Engineer: The target is the bacteriocin immunity protein from Streptococcus: MMGIKWFSGGKERREAALPIFEELIASMANDRKKEPLKALLVKYRQELKTSGTSTPFIFNQMNIELVKVMADNHIVLSKEQSDLFKALQQLSAIRYGYY

The starting nanobody is: EVQLVESGGGLVQPGGSLRLSCAASGRTSSIYQMAWYRQAPGKGRELVAGILRGGMIKYADSVKGRFTISRDNAKNTLYLQMNSLRPEDTAVYYCVADSSNDLMGLFVEDNFDLYWGQGTLVTVSS

Predicted structure:
């Protein structure tokens, strides 16, 4: 077996992703400059919870909007926030093999 | 380590055009995304345009339709074609290379995998 994490479906990704969303949102609770980013995260956390849309599609849509929100609002991430986003990005990629 | 050298800045009249170049050297195979930032006098740095991981291109709203970013991967060179220049485009323009393989890397404070050029001055004035 490869040293790459296996994600077999949307349920596993959702369960791994939700705590990361919670930690990111909490890290922005008192940061008005990041309010547009927090709102985006709250939106996608809710979409992930409802399971009405496929998990890979949700992540893809979120990544597109993340870049726009960061650039349009001149948002800068802390190291801790960056690490949490890295973990989230890792979940958006299906790693089912070796490279 | 990555080194970035910007060129192409200068003085131009409103409505004019400039083309900025940014040549990357060193460990360029580790560069996953590149961008142009600018800093006007008395203001913070802002993203102007970027070619991000996966080929996604982003422009600041203030330059959309007037500026075009492009990249020659074989030459490791980033370009910014600036048309219809305005006085508010006056700034030092910085080339940025991100080797972190992180979509959000360009937006991270104190990112040690982010490399900056020394900047090239663009002045738009009559």
């Amino acid at each position: 077996m490869m040293g790459i994490k296996w994600f077999s479906g949307g349920k596993e990704r959702r369960e791994a992703a939700l705590p990361i969303f919670e930690e990111l949102i909490a890290s922005m609770a008192n940061d008005r400059k990041k309010e547009p980013l927090k709102a985006l995260l709250v939106k996608y956390r809710q979409e992930l919870k409802t399971s009405g849309t496929s998990t890979p599609f949700i992540f893809n849509q979120m990544n597109i909007e993340l870049v726009k929100v960061m650039a349009d609002n001149h948002i800068v991430l802390s190291k801790e926030q960056s690490d949490l986003f890295k973990a989230l990005q890792q979940l958006s990629a299906i790693r089912y093999g070796y490279y | 380590e990555v080194q970035l050298v910007e060129s192409g800045g200068g003085l131009v009249q409103p409505g004019g055009s400039l083309r900025l170049s940014c040549a990357a050297s060193g460990r360029t195979s580790s560069i996953y995304q590149m961008a142009w930032y600018r800093q006007a006098p008395g203001k913070g740095r802002e993203l102007v345009a970027g070619i991000l991981r996966g080929g996604m291109i982003k422009y600041a709203d203030s330059v959309k339709g007037r500026f075009t970013i492009s990249r020659d991967n074989a030459k490791n060179t980033l370009y910014l074609q600036m048309n219809s220049l305005r006085p508010e485009d006056t700034a030092v323009y910085y080339c940025v290379a991100d080797s972190s393989n992180d979509l959000m890397g360009l937006f991270v404070e104190d990112n040690f995998d982010l490399y900056w050029g020394q900047g090239t001055l663009v002045t738009v004035s009559s």

Analyst: Every structure described here, and every gain, loss or unchanged result, is computed rather than measured.

Engineer: Numbering each chain sequentially, what does Leu52→Gln + Leu103→Met do to the nanobody?

Analyst: Predicted affinity is lower. In the starting design, our template, Leu52 in CDR2 touches target Val67, while Leu103 in CDR3 meets target Asn63, Val67 and Gln89. The variant cannot be placed reliably. Polar glutamine may suit Val67 poorly, but the two substitutions' effects cannot be separated.

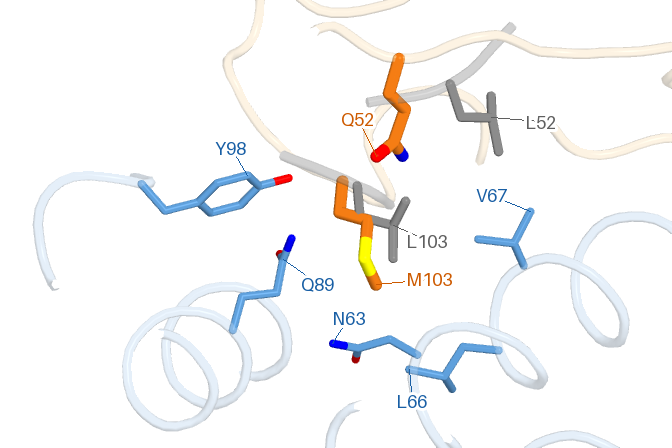
Leu52→Gln + Leu103→Met is shown with old side chains in gray, new ones in orange, and target residues, including Asn63, Val67 and Gln89, in blue. Dashes in these pictures mark polar contacts in a single prediction; only those that persist from model to model count as bonds in the text.

Engineer: What about Phe107→Met in CDR3?

Analyst: The modelled interface deteriorates. Phe107 rests against target Val67, Met70 and Ala71 and forms a backbone hydrogen bond with target Leu77. Methionine yields no dependable binding geometry, perhaps because a flexible chain cannot replace a flat ring on this nonpolar helical surface.

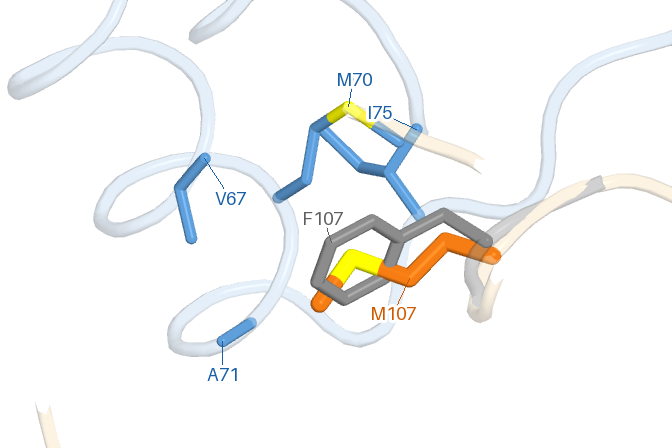
Phe107→Met appears beside target Val67, Met70, Ala71 and Ile75.

Engineer: And Met104→Pro, in the same loop?

Analyst: This lowers predicted affinity. Met104 contacts a hydrophobic cluster of target Leu66, Met70, Leu77 and Phe85. With proline, the nanobody's placement is uncertain. Its short ring probably cannot reach as far and may distort the loop.

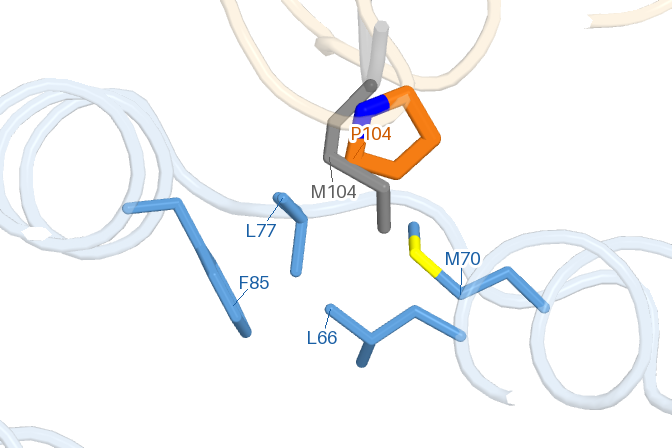
Met104→Pro is shown with target Leu66, Met70, Leu77 and Phe85.

Engineer: How does Lys58→Gln + Glu109→Tyr fare?

Analyst: Predicted affinity is about the same, so the template stays. In CDR2, Gln58 still touches target Val67 and gives up lysine's salt bridge to target Asp72, but also removes a positive charge near target Lys68. In CDR3, Tyr109 keeps contact with target Val76 but loses the backbone hydrogen bond to target Leu77. Gains and losses may cancel.

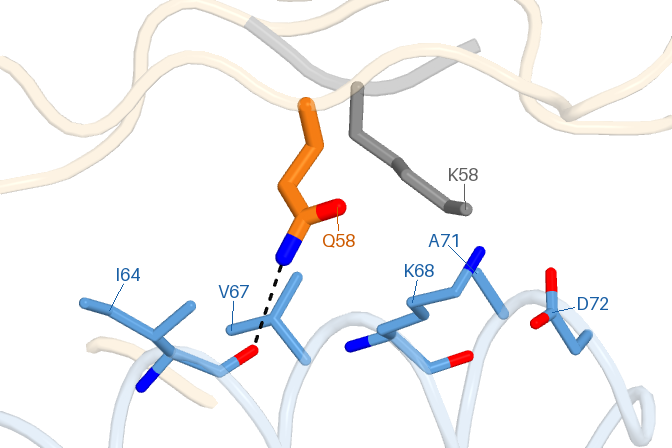
Lys58→Gln is drawn near target Val67, Lys68 and Asp72.

Engineer: What happens with Met104→Phe?

Analyst: Predicted affinity is higher, and this variant becomes the template. Phe104 retains target Leu66, Met70 and Phe85 and exchanges Leu77 for Val67, which binder Leu103 stops touching. A larger, rigid ring plausibly fills this hydrophobic site more fully.

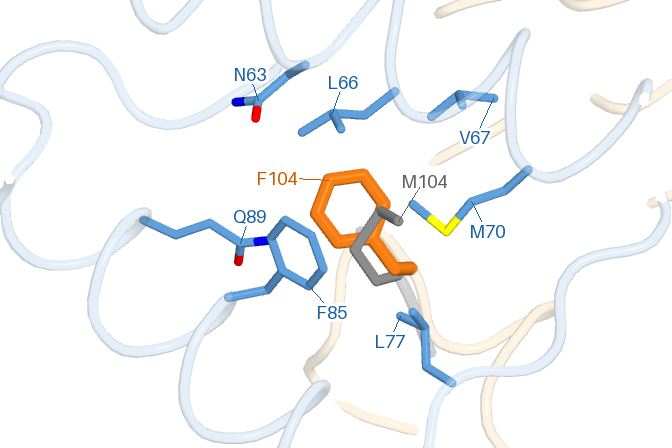
Met104→Phe appears among target Leu66, Val67, Met70, Leu77 and Phe85.

Engineer: With Phe104 in place, what does Phe107→Tyr do?

Analyst: The modelled interface deteriorates sharply. Phenylalanine covers target Val67, Met70 and Ala71, whereas the tyrosine variant has no trustworthy placement. The added hydroxyl may be costly to bury against those side chains.

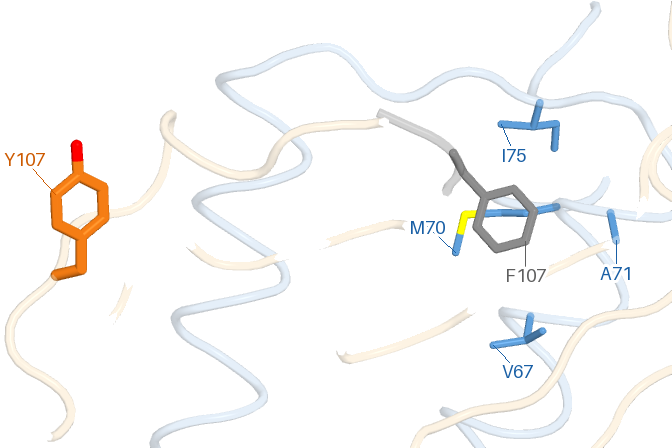
Phe107→Tyr is overlaid on the template's pose beside target Val67, Met70 and Ala71.

Engineer: How about Asp102→Leu in CDR3?

Analyst: Predicted affinity is lower. Leucine still touches target Lys86 but cannot make aspartate's hydrogen bond to target Ser82. Target Leu77 also gains contact with binder Phe104 and loses it with binder Val108. The missing polar interaction is a likely cost.

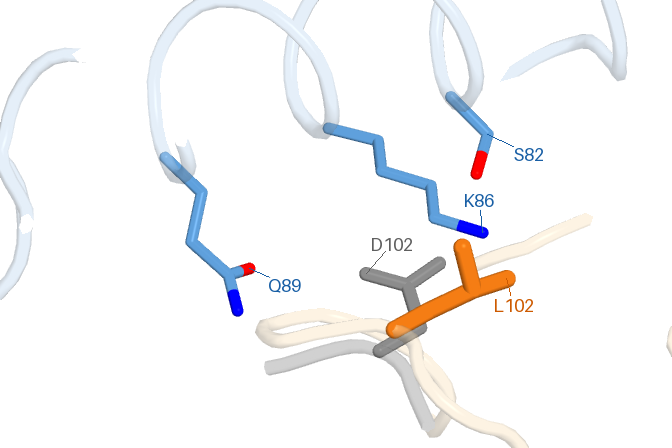
Asp102→Leu is shown with target Ser82, Lys86 and Gln89.

Engineer: What comes of Met56→Ile in CDR2?

Analyst: Predicted affinity hardly moves, and the template keeps methionine. Met56 reaches target Ile64 and Val67, while isoleucine reaches only Ile64, suggesting that the second contact adds little.

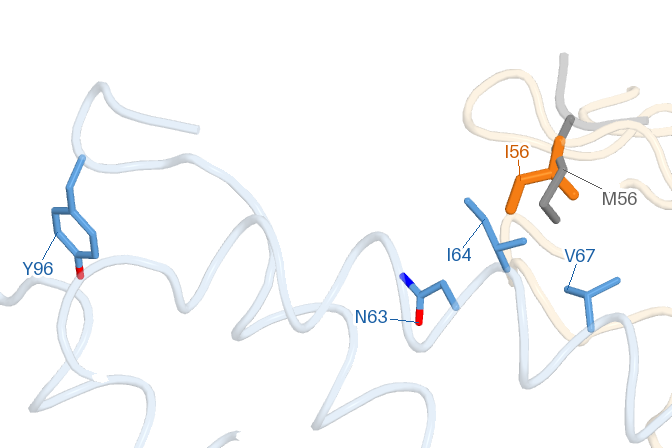
Met56→Ile is drawn near target Asn63, Ile64 and Val67.

Engineer: And Arg53→Thr, also in CDR2?

Analyst: The modelled interface holds about level, so Arg53 stays. Arginine only grazes target Tyr96 and Gly97, and threonine makes no lasting contact. There seems to be little to lose here.

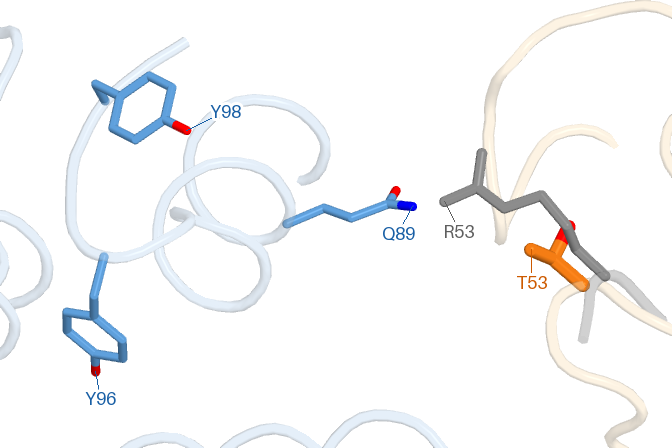
Arg53→Thr appears with target Gln89, Tyr96 and Tyr98.

Engineer: What does Phe107→Thr give?

Analyst: Much lower predicted affinity. No reliable arrangement of the complex emerges, but small, polar threonine presumably cannot span target Val67, Met70 and Ala71 as the ring does.

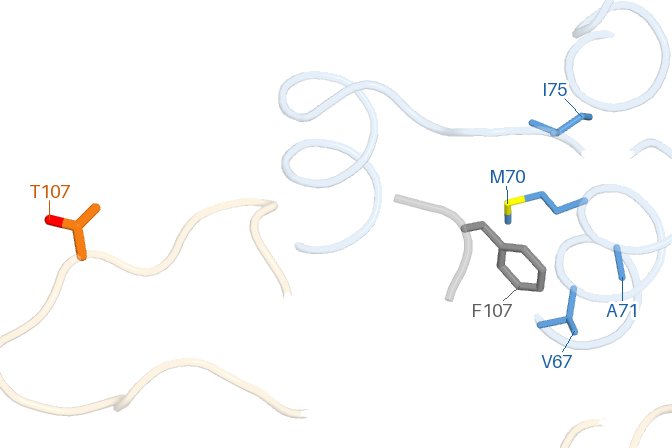
Phe107→Thr is superimposed on the template's pose near target Val67, Met70 and Ala71.

Engineer: What about Lys58→Val + Asp110→Asn?

Analyst: The modelled interface improves greatly, making this the new template. Val58 keeps contact with target Val67, shedding both the salt bridge to target Asp72 and the like-charge encounter with target Lys68. CDR3 position 110 has no persistent target contact before or after. Binder Phe104 gains target Leu77, and binder Glu109 shifts from target Val76 to Ser78. A compact nonpolar residue may suit position 58, but neither substitution can be credited alone.

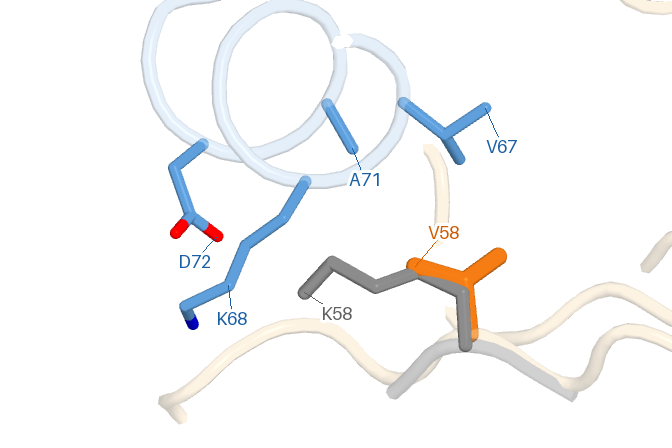
Lys58→Val is shown beside target Val67, Lys68, Ala71 and Asp72.

Engineer: On that template, how does Asp102→Ala + Glu109→Arg do?

Analyst: Predicted affinity is lower. Ala102 touches target Lys86 but loses the hydrogen bond to target Ser82. Arg109 preserves the backbone bond to target Leu77, moves from target Ser78 to Val76, and brings positive charge near target Lys34. Binder Phe104 also loses target Leu77. Either substitution could be responsible.

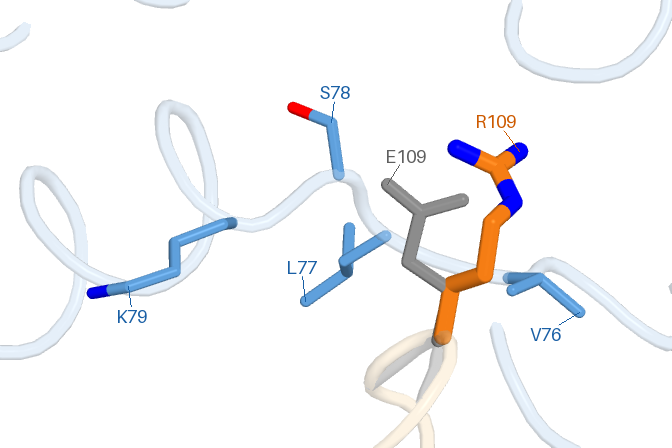
Glu109→Arg appears alongside target Val76, Leu77, Ser78 and Lys79.

Engineer: What is the effect of Phe107→Leu?

Analyst: The modelled interface deteriorates badly. Leucine keeps the backbone bond to target Leu77 and contact with target Met70, but misses Val67 and Ala71. Hydrophobicity alone appears insufficient without the ring's breadth.

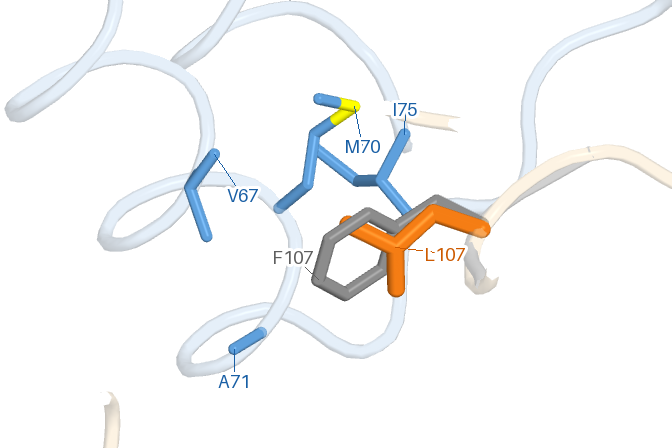
Phe107→Leu is drawn with target Val67, Met70, Ala71 and Ile75.

Engineer: And Phe107→Tyr, now that the template carries Val58 and Asn110?

Analyst: Predicted affinity is again far lower. This time tyrosine retains phenylalanine's contacts, adds packing against target Leu77 and hydrogen-bonds to the backbone of target Val67. Framework Glu46 and Asp61 gain hydrogen bonds to target His74 and Asp72, respectively. However, binder Val58 loses target Val67, and binder Phe104 loses target Asn63 and Leu77. Accommodating the hydroxyl may disturb neighbouring packing, though the contacts do not explain so large a drop.

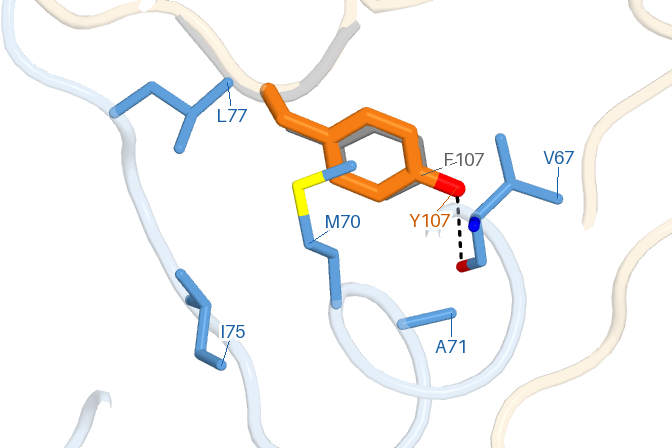
Phe107→Tyr appears among target Val67, Met70, Ala71 and Leu77.

Engineer: How does Glu109→Trp compare?

Analyst: It lowers predicted affinity. Tryptophan lies against target Val76 instead of Ser78 and loses the backbone bond to target Leu77, although binder Glu46 gains a hydrogen bond to target His74. The bulky ring may pull the two backbones out of alignment.

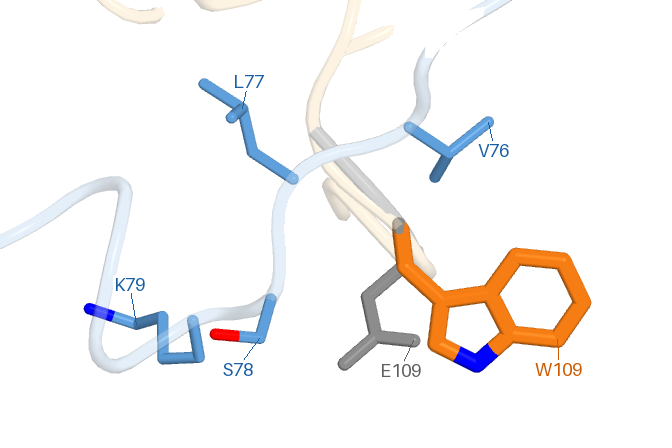
Glu109→Trp is shown near target Val76, Leu77, Ser78 and Lys79.

Engineer: What about Tyr59→Arg in CDR2?

Analyst: Predicted affinity is essentially unchanged, and the template keeps Tyr59. Either residue merely brushes target Asp72, so the new charge gains no salt bridge.

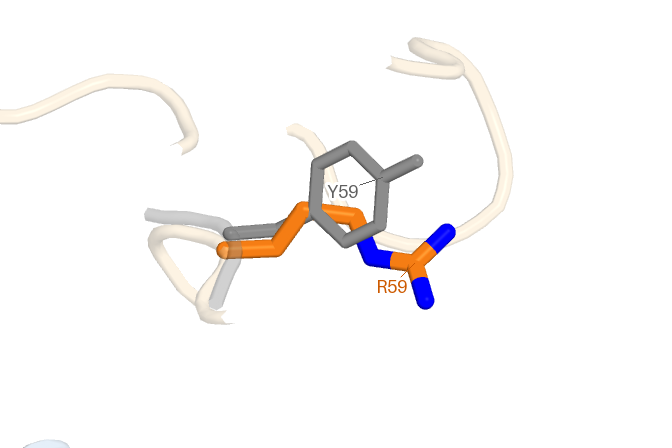
Tyr59→Arg is shown with no target residue close enough to draw.

Engineer: Which design comes out best overall?

Analyst: The one carrying Lys58→Val + Met104→Phe + Asp110→Asn. Its predicted affinity is much higher than the starting design's, and its interface is modelled with moderate confidence. Its sequence is: EVQLVESGGGLVQPGGSLRLSCAASGRTSSIYQMAWYRQAPGKGRELVAGILRGGMIVYADSVKGRFTISRDNAKNTLYLQMNSLRPEDTAVYYCVADSSNDLFGLFVENNFDLYWGQGTLVTVSS

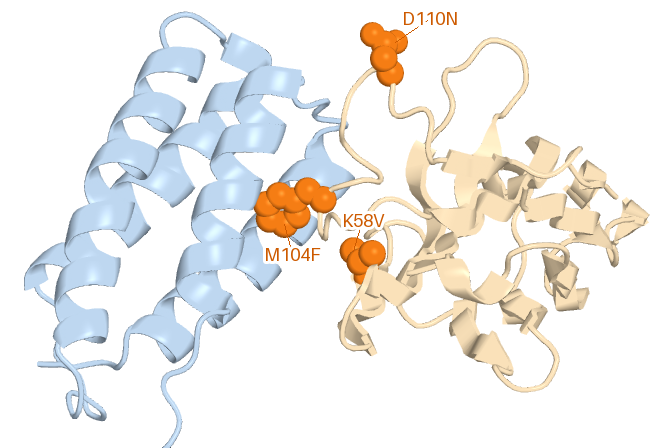
The whole complex shows the target in pale blue, the binder in pale orange, and the substituted Val58, Phe104 and Asn110 side chains as orange spheres.

Engineer: So what does this target want from a binder?

Analyst: The predictions favor two CDR3 phenylalanines on its hydrophobic face: Phe104 against target Leu66, Val67, Met70, Leu77 and Phe85, and Phe107 across target Val67, Met70 and Ala71. They also favor backbone hydrogen bonds from binder positions 107 and 109 to Leu77 in the target's loop, and an aspartate at 102 bonding to target Ser82. In CDR2, nonpolar Leu52, Met56 and Val58 gather around target Val67, although valine's apparent benefit is seen only together with Asn110.

Binder positions 53, 56 and 59 each tolerate the one substitution tried. The predictions argue against proline at 104, leucine at 102, tryptophan at 109 and, above all, replacing Phe107, even with something as similar as tyrosine.